# Pairing a helix and a strand with LptA

## How the starting design sits

The target is the lipopolysaccharide export protein LptA from Motilimonas, part of the machinery that carries lipopolysaccharide to the outer membrane of Gram-negative bacteria. The sequence used may be a single domain of it.

Target sequence: MTNLNIALLSLTLFSSQALALASDSQQPINIYADSNTVDLNSNTTTFFGNVVATQGSIKMTGDKLIGIREKTGEIMISTGNPATFYQMMDDGKPINAQAQEIRYVKATNKIILSNNAVISQLDSSYKAEKITYDISSRKIEGKKGNQQTRTVFTPAQFESKKSDKSAD

The binder is a 79-residue minibinder, and it began as this chain.

Starting design: MSKRERVIRRAIANAAAVGAFMGALIVGGPPERLSQEFELYPLPDGRLLLRSTTTAIDKDGNERQFVMISLVDPKDDDE

Structures and outcomes alike are computed, not measured: each change in binding reflects how a structure prediction model scored that variant's interface. Whether any of these designs binds in reality is unknown.

In the starting model, two parts of the binder did the work. Its third strand ran alongside a target strand, with Q65, V67 and I69 forming backbone hydrogen bonds to the target's I29, I31 and A33. Between them, F66 and M68 pointed at the target's F47, with F66 also against I29 and I31. The first helix lay across the neighbouring surface. N14 hydrogen-bonded to the target's N36, V18 sat against V38 and F47, F21 reached N43, T45 and the G67–R69 stretch, and L25 and I26 covered the end near E74, K106 and I29.

## The strand's edge and the contacts with N36

The first round tried R64K, at the start of the binder's third strand. For binding to the target, R64K was predicted to be inconsequential, and the starting design remained the best design so far. R64 had rested against the target's Q26, while K64 made only slight contact with S25. Both side chains are long and positively charged, so the swap probably changed little that mattered at this edge.

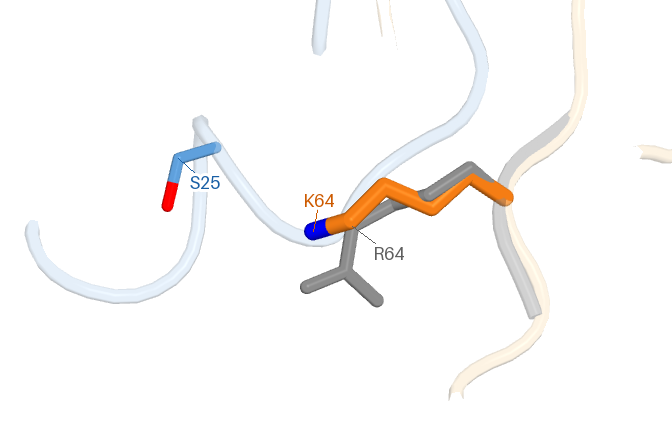
R64K in close-up, with the old side chain in gray, the new one in orange and the target's S25 in blue; the old binder is laid onto the new pose. The close-ups each come from a single predicted structure, whose polar contacts are dashed; the discussion ignores those that don't recur across predictions.

The next round tried S70F, further along the same strand. It would seem, from the prediction, that S70F leaves affinity for the target lower, so it was not kept. S70 had hydrogen-bonded to the target's N36. The model could not place F70 with any certainty, so its contacts can't be read. Phenylalanine has no hydroxyl and is far bulkier, which likely cost the design that polar contact.

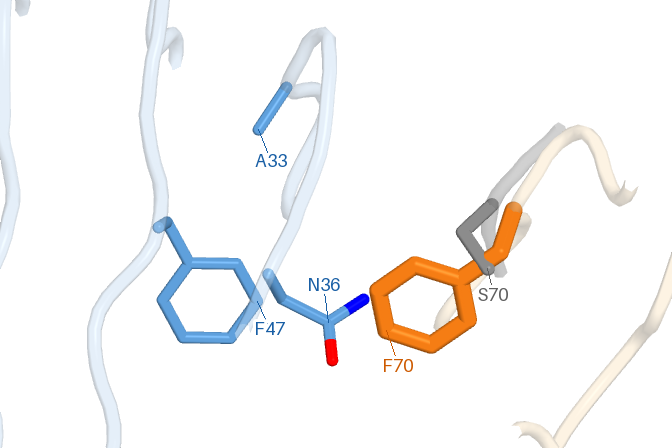
Close-up of S70F, with the target's A33, N36 and F47.

Then came N14D, on the helix, at the other side chain that met N36. N14D appears detrimental to binding in the prediction, and the best design so far was unchanged. N14 had hydrogen-bonded to both the side chain and the backbone of the target's N36. D14, too, had no dependable position in the model. The swap trades a neutral amide for a negative charge, and the likeliest reading is that the acid was a poor substitute in this polar pairing.

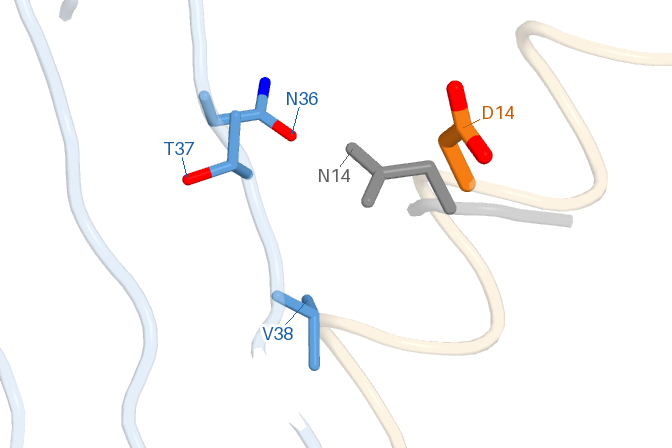
Close-up of N14D, with the target's N36, T37 and V38.

## The helix face

The next round made two swaps on the helix, A17L + F21Y. For binding to the target, the pair was predicted to be inconsequential, and it was not carried forward. L17 filled in against the target's V38, which A17 had only grazed. Y21, however, left N43, T45 and the G67–R69 stretch and sat against V38 and L40 instead. Nearby, the binder's M22 gained F47 and L25 gained G67, while M68 lost N36. Contacts were exchanged rather than added, which may be why the result was level; the separate effects can't be told apart.

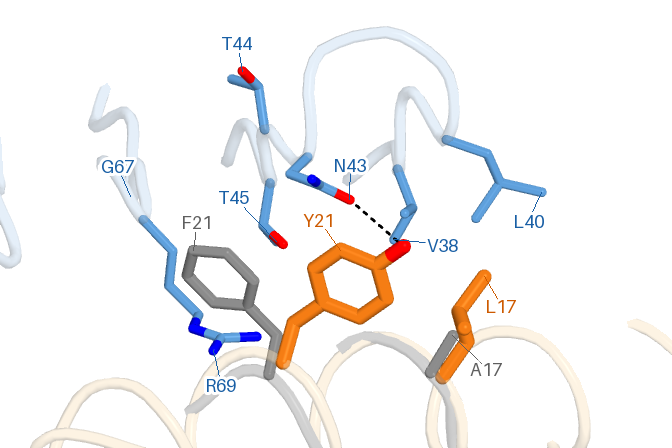
Close-up of A17L and F21Y, with the target's V38, L40, N43, T44, T45, G67 and R69.

A17L returned in the following round with a different partner, as A17L + L25V. It would seem that this pair leaves predicted affinity for the target where it was, and the starting design was still the one to beat. L17 again covered V38. V25 touched the target's R69 and E74, but the backbone hydrogen bond from position 25 to K106 was gone. A gain at one position may have offset a loss at the other, though nothing here separates them.

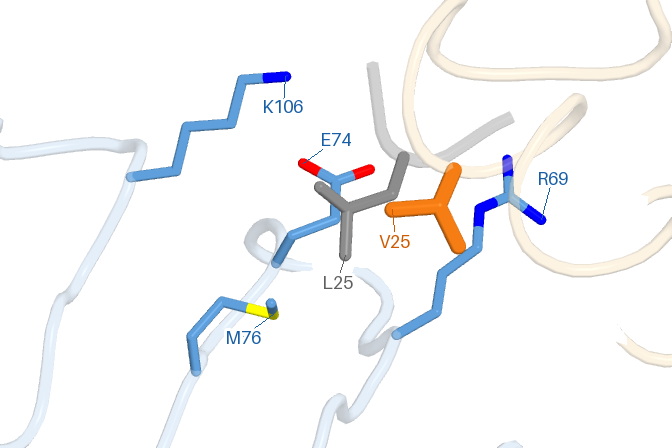
Close-up of L25V, with the target's R69, E74, M76 and K106.

Position 25 was changed again in the next round, now to an aromatic, together with a swap on the second strand: L25F + R51K. The pair appears strongly beneficial to binding in the prediction, and it became the best design so far. L25 had rested on E74 alone. F25 spread over the target's I68, R69, E74, I75 and M76 and kept the backbone hydrogen bond to K106, while the binder's A24 came up against R69. Neither R51 nor K51 had a steady contact with the target. The contacts therefore point to the larger aromatic surface of F25, but the two swaps were made together and the credit can't be formally assigned.

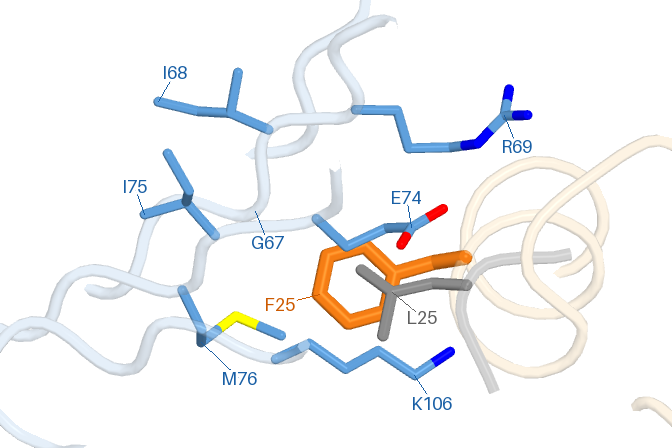
Close-up of L25F, with the target's G67, I68, R69, E74, I75, M76 and K106.

On this new background, the next round tried N14Q. For binding to the target, N14Q was predicted to be inconsequential, and the F25/K51 design stayed in place. Q14 kept both hydrogen bonds to the target's N36, one to its side chain and one to its backbone. Elsewhere, the binder's R64 lost a hydrogen bond to Q26. Glutamine carries the same amide as asparagine on a longer chain, which probably explains why it could stand in here.

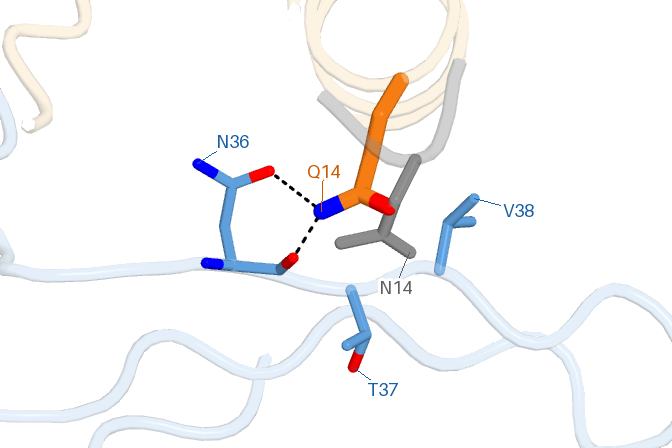
Close-up of N14Q, with the target's N36, T37 and V38.

## Along the paired strand

The next round moved to the strand with Q65L. It would seem that Q65L leaves predicted affinity for the target higher, a plain gain, and it joined F25 and K51 in the best design so far. The contacts at position 65 were the same before and after: the side chain against the target's P28, the backbone hydrogen-bonded to I29. The one recorded gain was L71 settling against D34. Leucine is the more hydrophobic partner for a proline, which may be the reason, but the contacts alone don't show it.

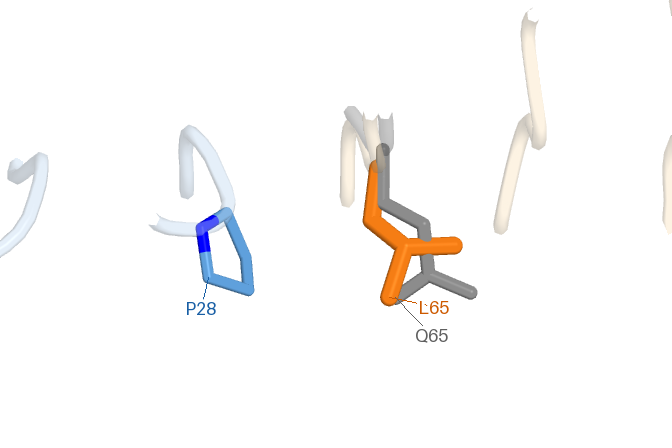
Close-up of Q65L, with the target's P28.

Next came F66S + L71K. The pair appears highly detrimental to binding in the prediction, and neither swap was kept. F66 had covered the target's I29, I31 and F47; S66 gave that up for a hydrogen bond to the backbone of I29. K71 kept its backbone pairing with D34 and added a salt bridge to it. The binder's F21 also lost N43 and T44. The lost aromatic packing is the likelier cause, since K71 held its place, but the two were not tested apart.

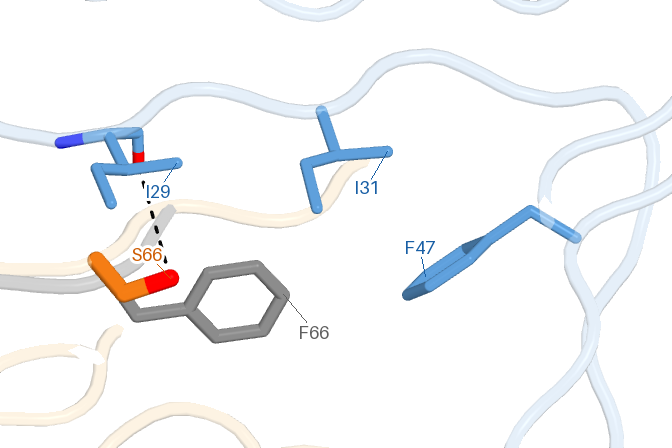
Close-up of F66S, with the target's I29, I31 and F47.

The following round returned to position 70 with S70E. For binding to the target, S70E was predicted to be harmful, and S70 stayed. E70 still hydrogen-bonded to the target's N36, so that contact was not what failed. Next door, the binder's L71 lost both its backbone pairing and its packing with D34. A new negative charge close to an aspartate is a plausible cause. F25 picked up a contact with K106, which evidently did not make up for it.

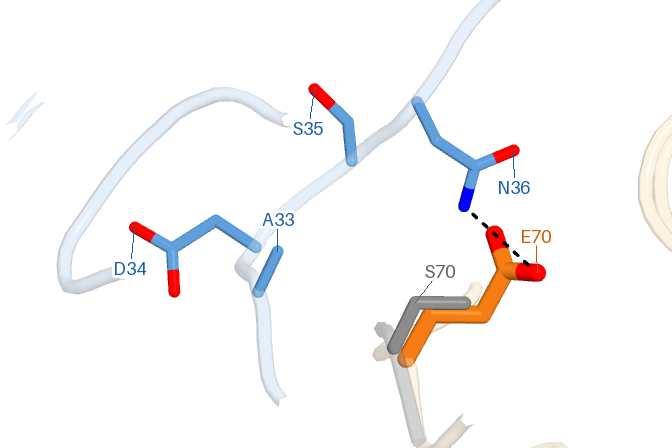
Close-up of S70E, with the target's A33, D34, S35 and N36.

## Both elements at once

The next round paired a helix swap with a strand swap, F25A + I69T. It would seem that the pair leaves predicted affinity for the target where it was, so the best design so far kept F25 and I69. A25 retained only R69 and E74 and lost the backbone hydrogen bond to K106. T69 kept everything I69 had: backbone pairing with I31 and A33, and contact with Y32. A level result after so much lost contact at position 25 is surprising, and the pair alone doesn't explain it.

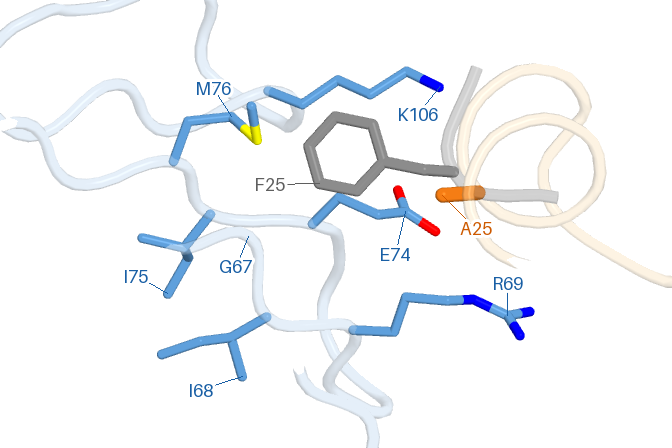
Close-up of F25A, with the target's G67, I68, R69, E74, I75, M76 and K106.

Another mixed pair followed, I26V + L65H. It appears highly detrimental to binding in the prediction, and it was dropped. V26 still met the target's I29 but lost the backbone hydrogen bond that I26 had made to K106. H65 kept the contacts of L65 with P28 and I29, and the binder's L71 came away from D34. Histidine is more polar than leucine, which may suit P28 less well, but either swap could have carried the loss.

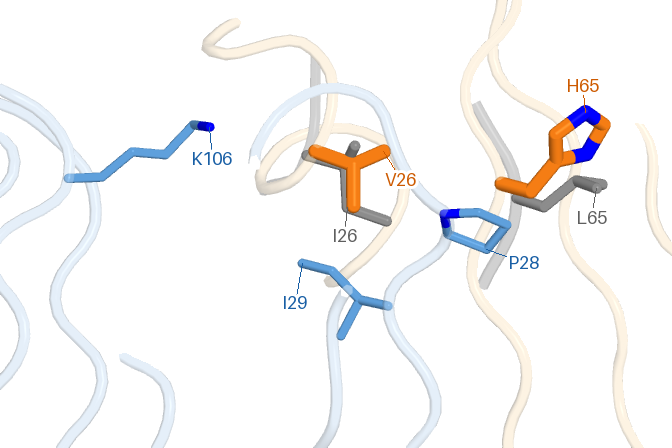
Close-up of I26V and L65H, with the target's P28, I29 and K106.

M68Y came next, alone. For binding to the target, M68Y was predicted to be inconsequential, and M68 was retained. Y68 kept the target's N36 and F47, added I31 and formed a hydrogen bond to N36. In exchange, N14 lost its hydrogen bond to the backbone of N36, S70 lost its own to N36, and F66 moved off F47. The new polar contact seems to have come at the expense of older ones.

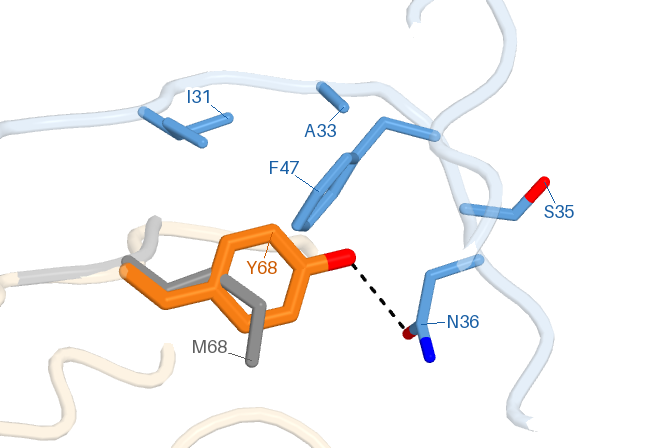
Close-up of M68Y, with the target's I31, A33, S35, N36 and F47.

The next round combined N14D + F21L on the helix. It would seem that the pair leaves predicted affinity for the target much lower, and it was set aside. D14 had no steady contact with the target, in keeping with the earlier loss from N14D alone. L21 held only V38 and N43, where F21 had also covered T44, T45, G67, I68 and R69. Leucine offers less surface than phenylalanine, so it probably added to the damage, though it was never tried by itself.

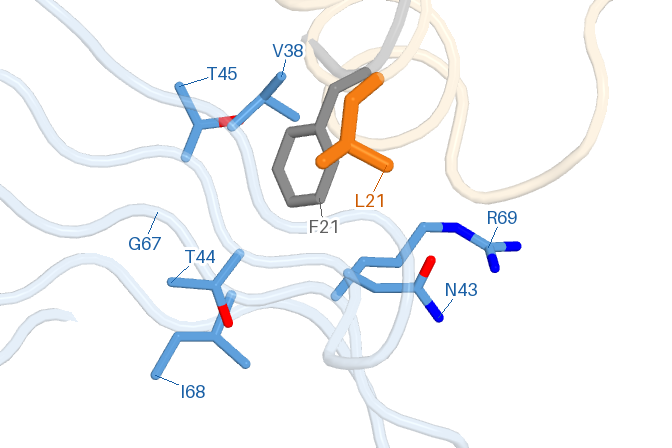
Close-up of F21L, with the target's V38, N43, T44, T45, G67, I68 and R69.

Then came L65E + S70Q, both on the strand. The pair appears highly detrimental to binding in the prediction, and L65 and S70 remained. E65 kept the contacts with P28 and I29, yet it set a charge against a nonpolar proline. Q70 only brushed N36, and L71 lost its pairing and packing with D34. Both swaps are plausible culprits, and the round can't divide the blame.

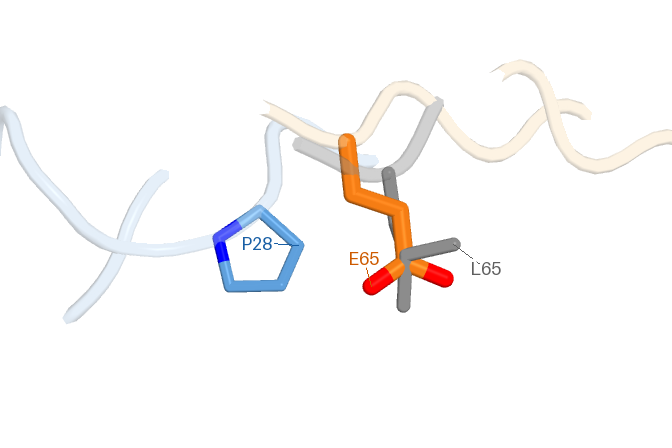
Close-up of L65E, with the target's P28.

I69T was then tried on its own. For binding to the target, I69T was predicted to be beneficial, a plain gain, and T69 entered the best design so far. Its contacts with the target's I31, Y32 and A33 matched those of I69, so they don't explain the improvement. Threonine is smaller and more polar, which may suit this position. The result also sheds light on F25A + I69T: if T69 helps, A25 probably cost something there.

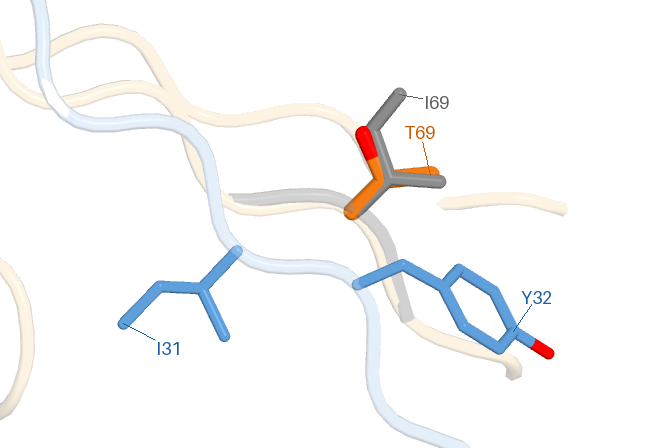
Close-up of I69T, with the target's I31 and Y32.

V18Q followed, in the middle of the helix. It would seem that V18Q leaves predicted affinity for the target much lower, and V18 was kept. Q18 actually gained hydrogen bonds, to the target's N36 and T45 and to the backbone of T37, and it still touched F47. More polar contacts did not mean a better prediction. A likely reason is that a polar amide is a poor match for the hydrophobic surface around F47.

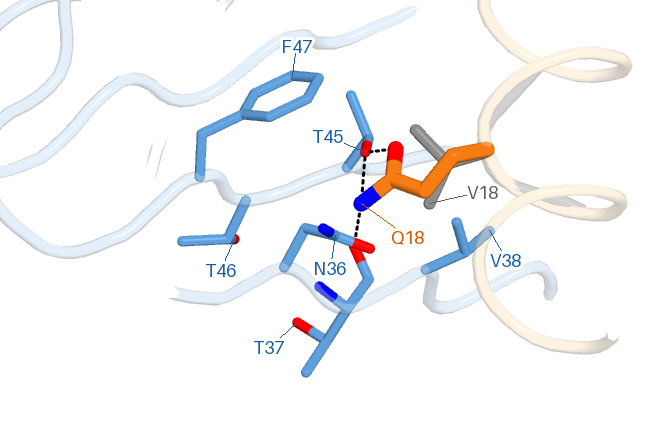
Close-up of V18Q, with the target's N36, T37, V38, T45, T46 and F47.

## The design that came out ahead

The overall best is the design carrying L25F, R51K, Q65L and I69T, predicted to bind far better than the start.

Final design: MSKRERVIRRAIANAAAVGAFMGAFIVGGPPERLSQEFELYPLPDGRLLLKSTTTAIDKDGNERLFVMTSLVDPKDDDE

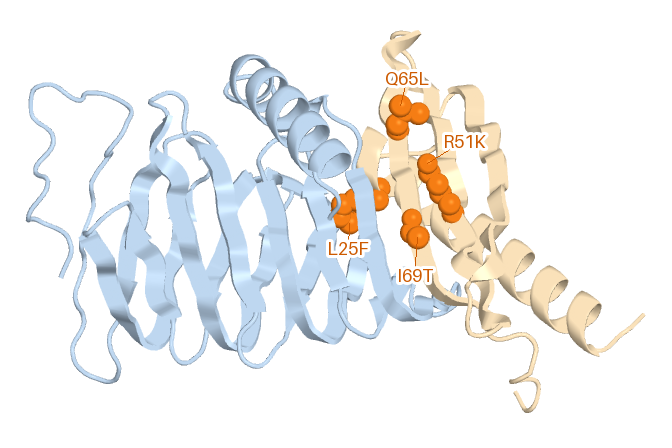
The whole final complex, with the target in pale blue, the binder in pale orange and the side chains that differ from the start as orange spheres.

## What this target wants from a binder

The predictions favor a strand that pairs with the target's I29–D34 edge and a helix that lays nonpolar side chains beside it. On the helix, position 18 should stay hydrophobic against F47, since glutamine did badly there despite its new hydrogen bonds. Position 25 seems to reward a large aromatic over R69, E74 and M76, though phenylalanine arrived with R51K and alanine was tried only alongside I69T. At position 21, phenylalanine covers the most target surface; tyrosine and leucine were tested only in pairs.

N36 wants neutral polar partners. At position 14 an amide works, whether asparagine or glutamine, and aspartate should be avoided. At position 70 the small serine is favored: phenylalanine and glutamate both lost ground, and glutamine went down in a pair.

On the strand, leucine is favored at 65 against P28, while histidine and glutamate there appeared only in pairs that fell sharply. Position 66 probably needs its aromatic ring, with the caveat that serine was tested beside L71K. Threonine is favored at 69. Positions 64 and 68 look tolerant of the single swaps tried. Above all, the predictions caution against adding negative charge near N36 and D34, and against counting hydrogen bonds as gains when they replace a good hydrophobic fit.